Biochemist: The target is a HEPN domain-containing protein, possibly just one domain of it, and the site lies on its helices. We start from an 83-residue minibinder.

Target: MRTRDVDIHKAVDYLKRAEECKNAMYRSCDEREWNASVINAVHCAIAAADAFCIWKLGIRHAGERHEDAVRLFSQTAPEDDSIRKASKHLMELLNIKSESEYGENLMKEKNAILATKHAERLFDFVQNKILK

Starting binder: DDDDEFVRFFRRFMRFRRRLRRRAPRLSKGEILDEAADFLAEEAPFLDNDDLLEDGPFAVRFGLGFSSAEFADFLRRFRRRAA

Predicted complex (target, then binder):
């Protein structure tokens, strides 16, 4: 899988990016902009996963395969049961990313609400581990 | 199913959040935490499994922007009502 070395000190910068995406996700929901909400949820999740991979491993995923991105994230804490749930949230959002960017259908309210749930859980997991 | 139950909860939460935000300049932090705890206590019977009972508080935390300390206080207030 393709990865990129990143200074561990940059993990908090990626977490800040994730937080800003999370805030934009809520603003988009307020405006009933479901496509924008999904896109921001996905960006929150990607930035949060990158932050954690940088924090734990000094690298981030740089390839195109969702399975590889989730595998790398799972390798940060392979014996921790909580990483398994967080990895599932990440996979759900990366699958939605493909549909939101290349699919022929607009995202609907249910898509945005469920994406928000997954992004919040992944962000919370990462934030608690990094800022604990 | 569980997804549909969370969607119904989140719709109600977003309505509550909009109403609360209009009143928030006139409310103390303690009053905001009480309002959030009251809301979740009313919604808890409709969150009928452990995953939904976990997801509800997180949606409130992030939708209202609670710090870690505020979230802990919110959970304490919620638990008193649910007991």
């Amino acid at each position: 899988m393709r990865t990129r070395d990143v200074d561990i000190h940059k993990a908090v910068d990626y977490l800040k990016r994730a937080e800003e995406c999370k805030n934009a996700m809520y603003r988009s929901c307020d405006e009933r902009e479901w496509n924008a909400s999904v896109i921001n949820a996905v960006h929150c999740a990607i930035a949060a996963a990158d932050a954690f991979c940088i924090w734990k491993l000094g690298i981030r995923h740089a390839g195109e395969r969702h399975e590889d991105a989730v595998r790398l994230f799972s390798q940060t804490a392979p014996e921790d049961d909580s990483i398994r749930k967080a990895s599932k949230h990440l996979m759900e959002l990366l699958n939605i990313k493909s549909e939101s960017e290349y699919g022929e259908n607009l995202m609907k309210e249910k898509n945005a609400i469920l994406a928000t749930k997954h992004a919040e859980r992944l962000f919370d997991f990462v934030q608690n581990k990094i800022l604990k | 199913d569980d997804d549909d139950e969370f969607v119904r909860f989140f719709r109600r939460f977003m309505r509550f959040r909009r109403r609360l935000r209009r009143r928030a300049p006139r409310l103390s932090k303690g009053e905001i935490l009480d309002e959030a705890a009251d809301f979740l206590a009313e919604e808890a019977p409709f969150l009928d499994n452990d995953d939904l009972l976990e997801d509800g508080p997180f949606a409130v935390r992030f939708g209202l922007g609670f710090s870690s300390a505020e979230f802990a206080d919110f959970l304490r207030r919620f638990r008193r009502r649910a007991a």

Structural biologist: Binder helix 1 lies along the target's Tyr26, Ile113 and Leu114, and helix 3 faces its Arg121 and Asp124. All structures and binding outcomes here are predictions from modelled interfaces, not measurements. Mutated residues are always the binder's, and their partners the target's.

Biochemist: On helix 1, Phe10 packs against Tyr26, Ile113 and Thr116, and Arg11 pairs with Glu109. Are aspartate in place of Phe10 and alanine in place of Arg11 likely to strengthen binding?

Structural biologist: No, they probably weaken it greatly. No reliable pose emerges. Burying a charge against nonpolar surface could be costly, as could losing the salt bridge.

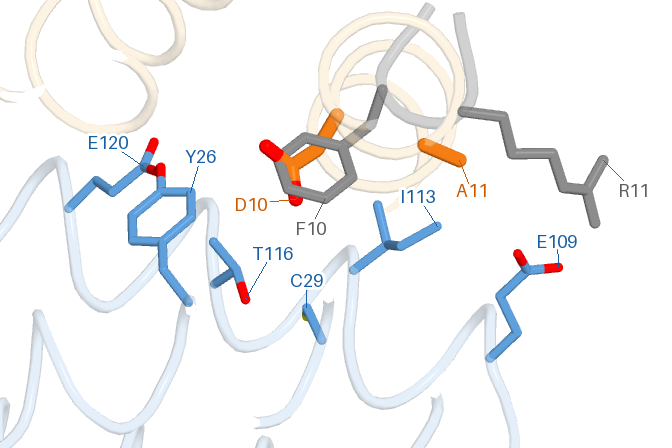
Aspartate at 10 and alanine at 11, overlaid on the parent pose near Tyr26, Glu109 and Ile113, with old side chains gray, new ones orange and target residues blue. In every panel, a dashed line is a polar contact in that particular model; the text counts only contacts that most of the models share.

Biochemist: Val7 touches Lys110, Ile113 and Leu114, Asp55 pairs with Lys117 and Arg121, and Ala59 grazes Tyr26 and Glu120. Would proline in place of Val7, glutamate in place of Asp55 and leucine in place of Ala59 tighten or loosen the grip?

Structural biologist: Loosen it sharply, by prediction, leaving no dependable placement. Proline may disrupt helix 1, and leucine may crowd the interface.

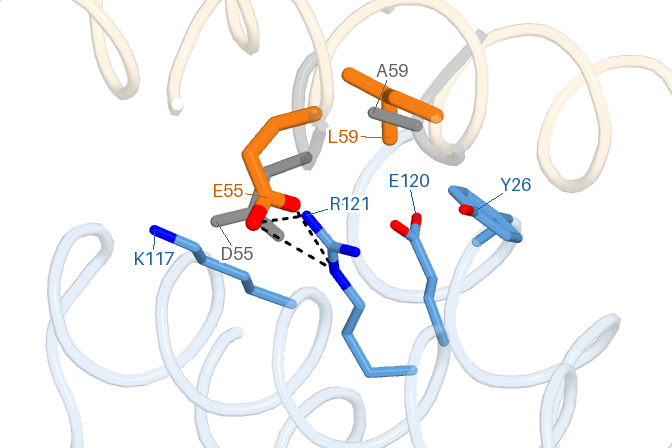
Glutamate at 55 and leucine at 59, with Tyr26, Lys117, Glu120 and Arg121.

Biochemist: Glu54, like Asp55, pairs with Arg121. Does binding rise with aspartate in place of Glu54 and glutamate in place of Asp55?

Structural biologist: No, predicted binding stays flat. Both still pair with Arg121, though the Lys117 salt bridge goes. Keeping the charges apparently suffices here, and the parent sequence stands.

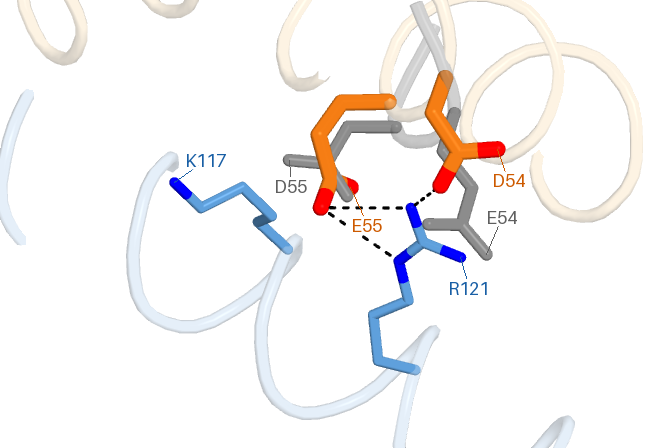
Aspartate at 54 and glutamate at 55, with Lys117 and Arg121.

Biochemist: On helix 3, Phe58 rests on Arg121 and Asp124, and Arg61 pairs with Asp124. Should a mutant with leucine in place of both Phe10 and Phe58, and glutamate in place of Arg61, bind worse than the parent sequence?

Structural biologist: Yes, far worse in the model, with no trustworthy pose. Leucine offers less packing surface, and glutamate could repel Asp124.

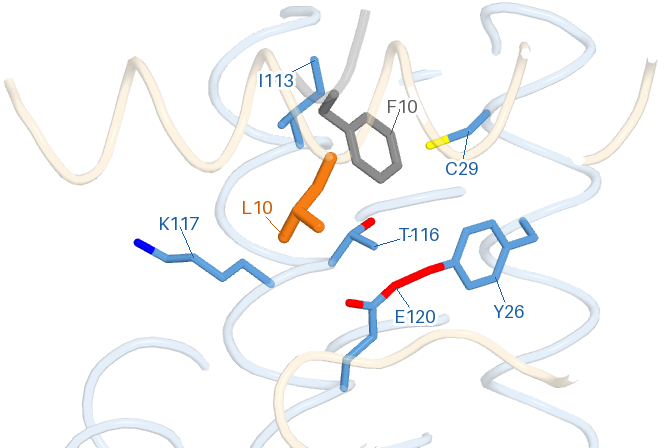
Leucine at 10, overlaid on the parent pose near Tyr26, Ile113 and Thr116.

Biochemist: Arg17 pairs with Asp30, which Arg18 only brushes. Give me a call on glutamine in place of Arg17, isoleucine in place of Arg18 and lysine in place of Glu54: keep, cut or indifferent?

Structural biologist: Cut; predicted binding worsens. The placement becomes uncertain. Removing both positive charges near Asp30 may be responsible.

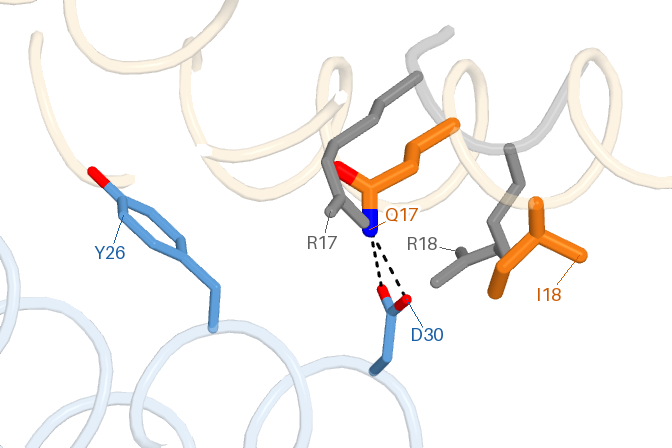
Glutamine at 17 and isoleucine at 18, with Tyr26 and Asp30.

Biochemist: Glu42, on helix 2, has no steady partner, and Ala59 sits near Glu120. Are alanine in place of Glu42 and serine in place of Ala59 likely to strengthen binding?

Structural biologist: Yes, likely, and this becomes the parent sequence. Ser59 hydrogen-bonds to Glu120, while Glu54 leaves Arg121. A small hydroxyl plausibly suits this spot, though Ala42, still without a partner, may contribute.

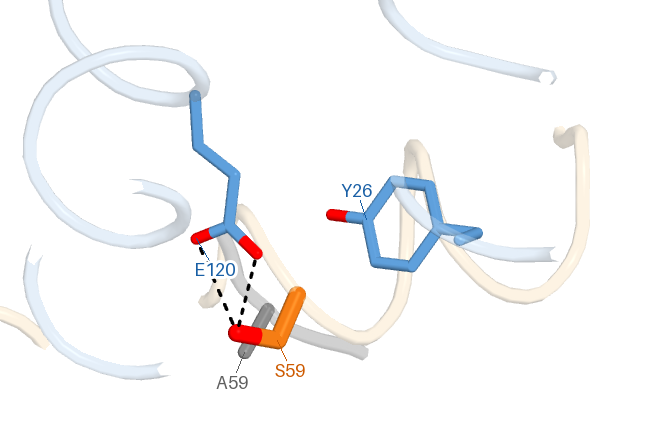
Serine at 59, with Tyr26 and Glu120.

Biochemist: Phe62 lies among Lys22, Tyr26, Glu120, Phe123 and Asp124. Would glutamine in place of Phe62, with threonine in place of Phe10 beside Tyr26, tighten or loosen the grip?

Structural biologist: Loosen it greatly, the model says. The binder shifts, Thr10 holds only Ile113, and Gln62 hardly reaches Glu120. Losing both rings around Tyr26 may unseat it.

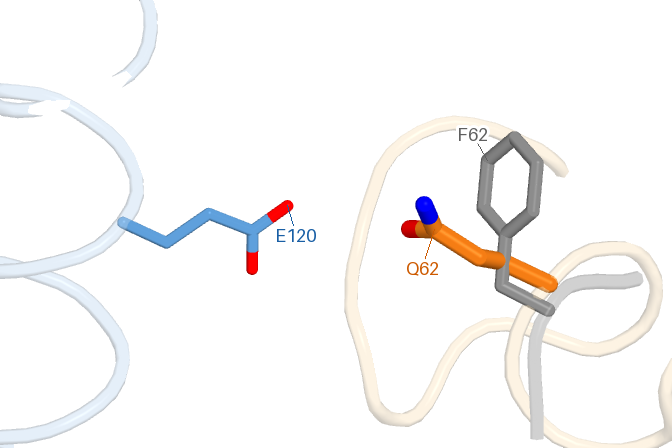
Glutamine at 62 near Glu120, with the parent binder overlaid on the new pose.

Biochemist: Asp3 touches Leu114 and pairs with Lys117, and Arg18 now pairs with Asp30. Does binding rise with glycine in place of Asp3, tryptophan in place of Phe10 and leucine in place of Arg18?

Structural biologist: No, it is predicted to fall steeply, with no credible pose. Tryptophan may be too bulky, and the other mutations remove charge pairs.

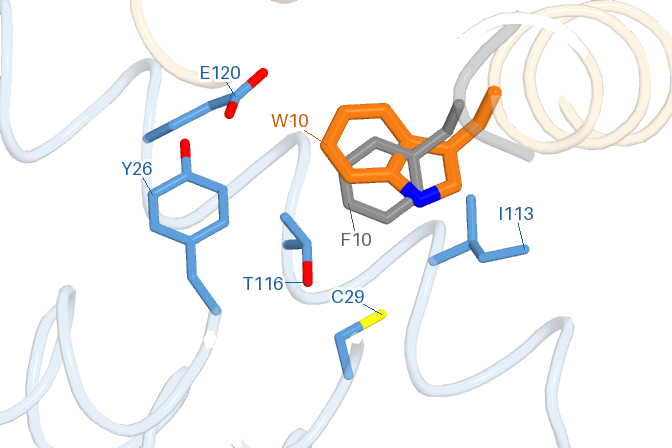
Tryptophan at 10, with Tyr26, Ile113 and Thr116.

Biochemist: Phe6 packs against Ile113 and Lys117, Ala41 has no steady partner, and Gly63 skims Tyr26. Should tyrosine in place of Phe6, valine in place of Ala41 and alanine in place of Gly63 make binding worse?

Structural biologist: Yes, much worse by prediction. These positions keep essentially the same contacts, and although Phe62 leaves Asp124, the contacts don't explain so large a drop.

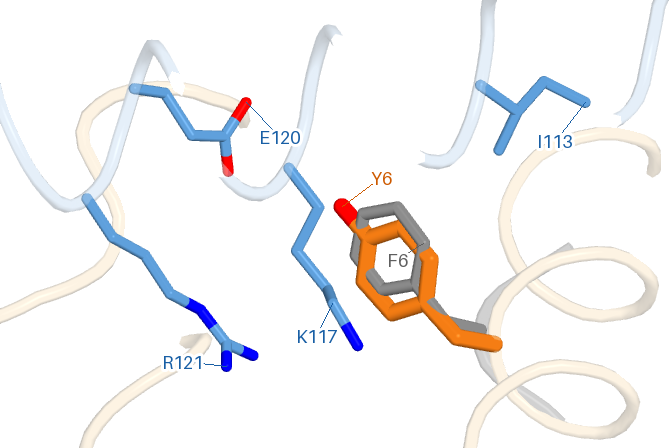
Tyrosine at 6, with Ile113 and Lys117.

Biochemist: Arg17 now only grazes Tyr26 and Asp30, Glu54 grazes Lys85, and Phe58 covers Glu120, Arg121 and Asp124. Keep, cut or indifferent on glutamine in place of Arg17, arginine in place of Glu54 and valine in place of Phe58?

Structural biologist: Keep; predicted binding improves, giving a new parent sequence. Val58 retains only Asp124, Gln17 brushes Asp30, and Arg54 nears the like-charged Lys85, none of which explains the gain. A new salt bridge from the binder's Asp2 to Lys117 may help.

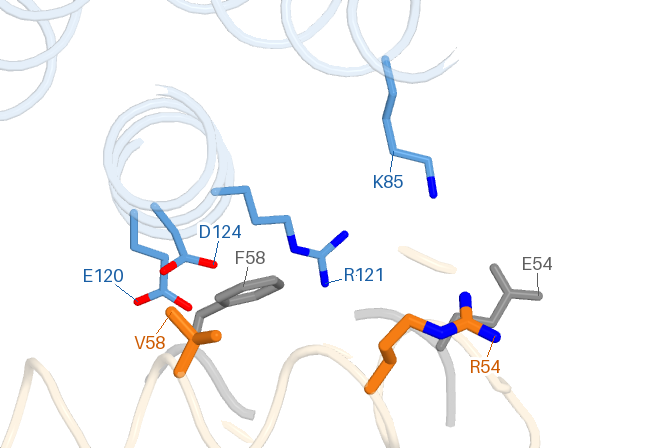
Arginine at 54 and valine at 58, with Lys85, Arg121 and Asp124.

Biochemist: Arg18 and Arg21 both pair with Asp30, and Arg18 also bonds to its backbone. Is asparagine in place of each, with isoleucine in place of Phe6 against Ile113, likely to strengthen binding?

Structural biologist: No, it probably weakens it severely. The model finds no convincing pose. Asparagine is short and neutral, and isoleucine may not replace the ring's packing.

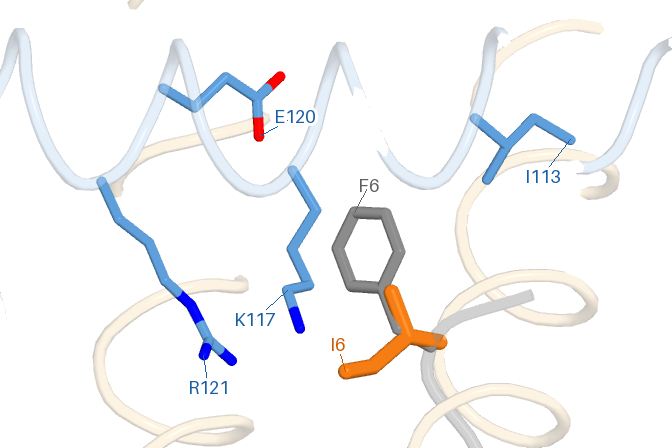
Isoleucine at 6, with Ile113 and Lys117.

Biochemist: Arg8 has no steady partner, Asp55 pairs with Arg121, and Phe62 still lies against Tyr26 and Phe123. Would alanine in place of Arg8, serine in place of Asp55 and methionine in place of Phe62 tighten or loosen the grip?

Structural biologist: Neither, likely, so the parent sequence stays. Ser55 hydrogen-bonds to Arg121, and Met62 keeps the ring's partners and adds Glu120. Position 62 apparently needn't be aromatic.

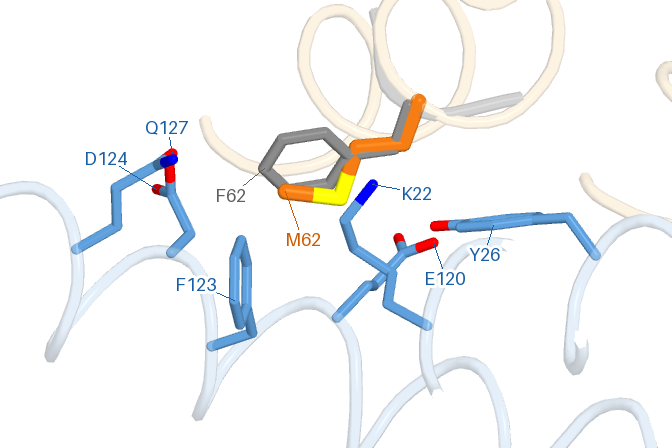
Methionine at 62, with Lys22, Tyr26, Glu120, Phe123 and Asp124.

Biochemist: Asp2 pairs with Lys117 and Arg121, Gln17 skims Asp30, and Phe62 packs from Lys22 to Asp124. Does binding rise with glutamate in place of Asp2, arginine in place of Gln17 and glutamine in place of Phe62?

Structural biologist: Yes, it rises in the prediction, and all three enter the parent sequence. Glu2 and Arg17 make only glancing contact, but Gln62 preserves the packing and hydrogen-bonds to Lys22, Asp124 and Gln127. Its amide seems suited to this polar rim. The earlier glutamine mutant lacked Phe10, which may be needed to hold the pose.

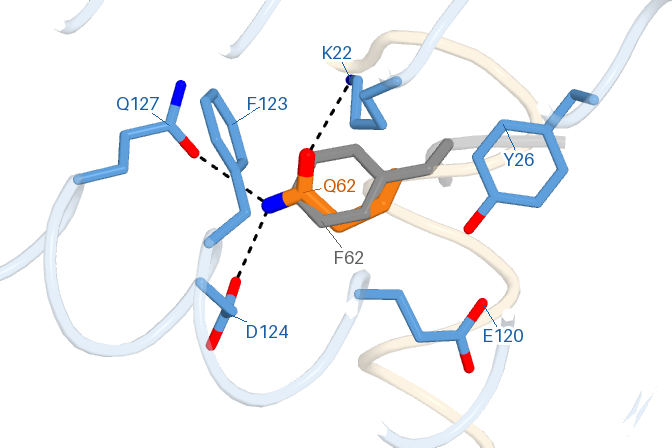
Glutamine at 62, with Lys22, Tyr26, Asp124 and Gln127.

Biochemist: Arg17 grazes Asp30, Arg18 grips it, and Arg61 bonds to Asp124 and Asn128. Should asparagine in place of Arg17, lysine in place of Arg18 and glutamate in place of Arg61 make binding worse?

Structural biologist: Yes, the predicted loss is large, and no pose is reliable. Glutamate again faces acidic Asp124, and lysine may not reproduce arginine's hydrogen bonding.

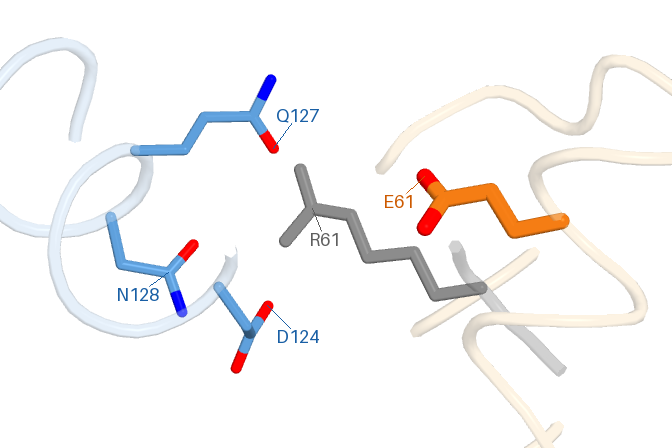
Glutamate at 61, with Asp124, Gln127 and Asn128.

Biochemist: Asp55 pairs with Arg121, while Gly56 has no steady partner. What is your call on glutamate in place of Asp55 and alanine in place of Gly56?

Structural biologist: Keep; modelled binding improves, so this is the parent sequence. Glu55 packs against Arg121 without the salt bridge, Ala56 stays clear, and Arg61 gains a hydrogen bond to Gln127. Both new residues favor helices more than the old ones, perhaps steadying helix 3.

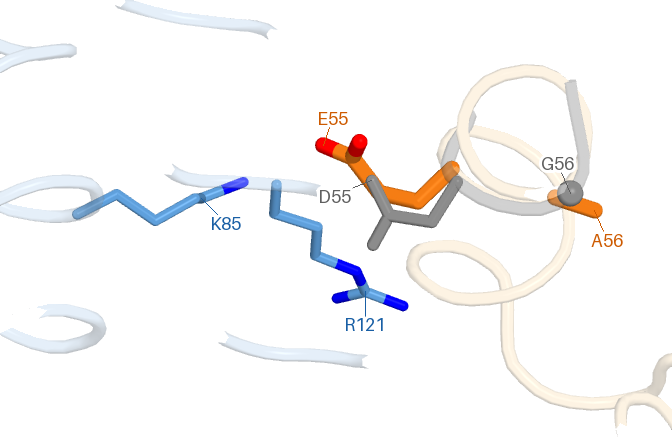
Glutamate at 55 and alanine at 56, with Lys85 and Arg121.

Biochemist: Val7 touches Lys110 and Ile113, and Arg61 bonds to Asp124, Gln127 and Asn128. Are leucine in place of Val7 and alanine in place of Arg61 likely to strengthen binding?

Structural biologist: No, they probably weaken it. Leu7 keeps valine's partners, but Ala61 reaches none, making the lost polar network the likelier cause.

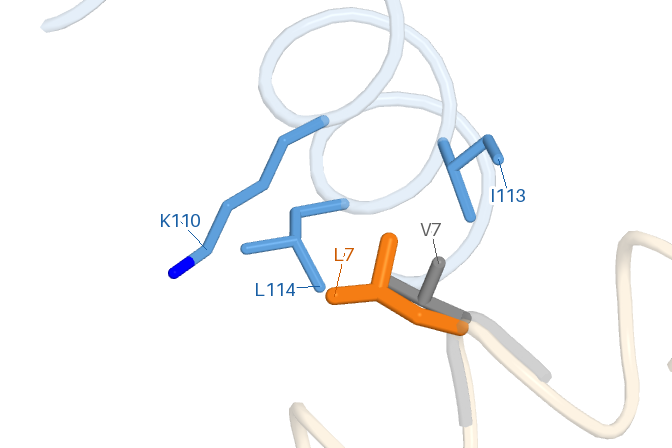
Leucine at 7, with Lys110, Ile113 and Leu114.

Biochemist: Phe6 rests on Ile113 and Lys117, Glu55 on Arg121, and Gln62 bonds to Lys22, Asp124 and Gln127. Would tryptophan in place of Phe6, with arginine in place of both Glu55 and Gln62, tighten or loosen the grip?

Structural biologist: Loosen it greatly, as modelled. Trp6 loses Ile113, while Arg55 and Arg62 approach Arg121 and Lys22, probably meeting repulsion. Arg62 pairs with Asp124, but Arg61 no longer does.

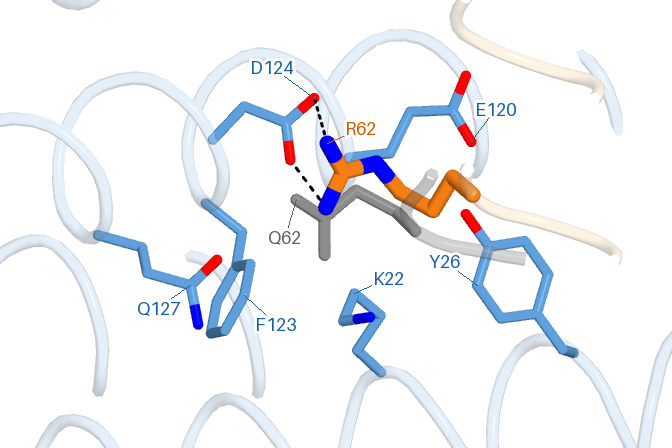
Arginine at 62, with Lys22, Tyr26 and Asp124.

Biochemist: Met14 packs against Tyr26, Cys29 and Asp30, continuing the stripe that Phe6 and Phe10 lay over Ile113. Does binding rise with methionine in place of Phe6, leucine in place of Phe10 and glutamine in place of Met14?

Structural biologist: No, predicted binding falls sharply. Met6 loses Ile113, and Leu10 and Gln14 both leave Tyr26. Gln14's hydrogen bond to the Cys29 backbone apparently cannot offset the lost packing.

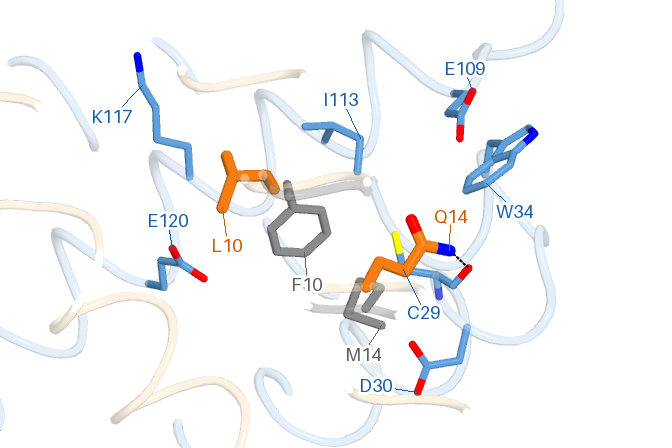
Leucine at 10 and glutamine at 14, with Cys29, Asp30, Ile113 and Lys117.

Biochemist: Which design comes out best?

Structural biologist: The parent sequence that acquired Glu55 and Ala56. It also carries Glu2, Ala42, Arg54, Val58, Ser59 and Gln62, and is predicted to bind far better than the start, with a confidently modelled interface.

Final binder: DEDDEFVRFFRRFMRFRRRLRRRAPRLSKGEILDEAADFLAAEAPFLDNDDLLREAPVSVRQGLGFSSAEFADFLRRFRRRAA

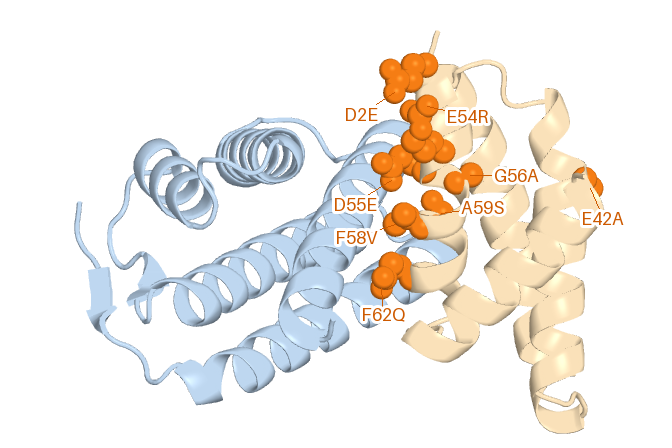
The final complex, with the target pale blue, the binder pale orange and side chains that differ from the start as orange spheres.

Biochemist: So what does this target want from a binder?

Structural biologist: On helix 1, the predictions favor a nonpolar stripe of Phe6, Val7, Phe10 and Met14 over the target's Ile113 and Tyr26. Charges flank it, with Asp3, Asp4, Arg11 and Arg18 meeting the target's Lys117, Lys110, Glu109 and Asp30 respectively.

On helix 3, they favor polar side chains: a small hydroxyl at 59 for the target's Glu120, and arginine at 61 and glutamine at 62 for its rim around Asp124 and Gln127. Position 55 accepts an acid or serine beside the target's Arg121, and valine suffices at 58.

Because mutations always came in groups, individual roles remain inferences. Still, the predictions argue against replacing Phe6, Phe10, Arg18 or Arg61, putting proline in helix 1, or placing positive charges at 55 and 62.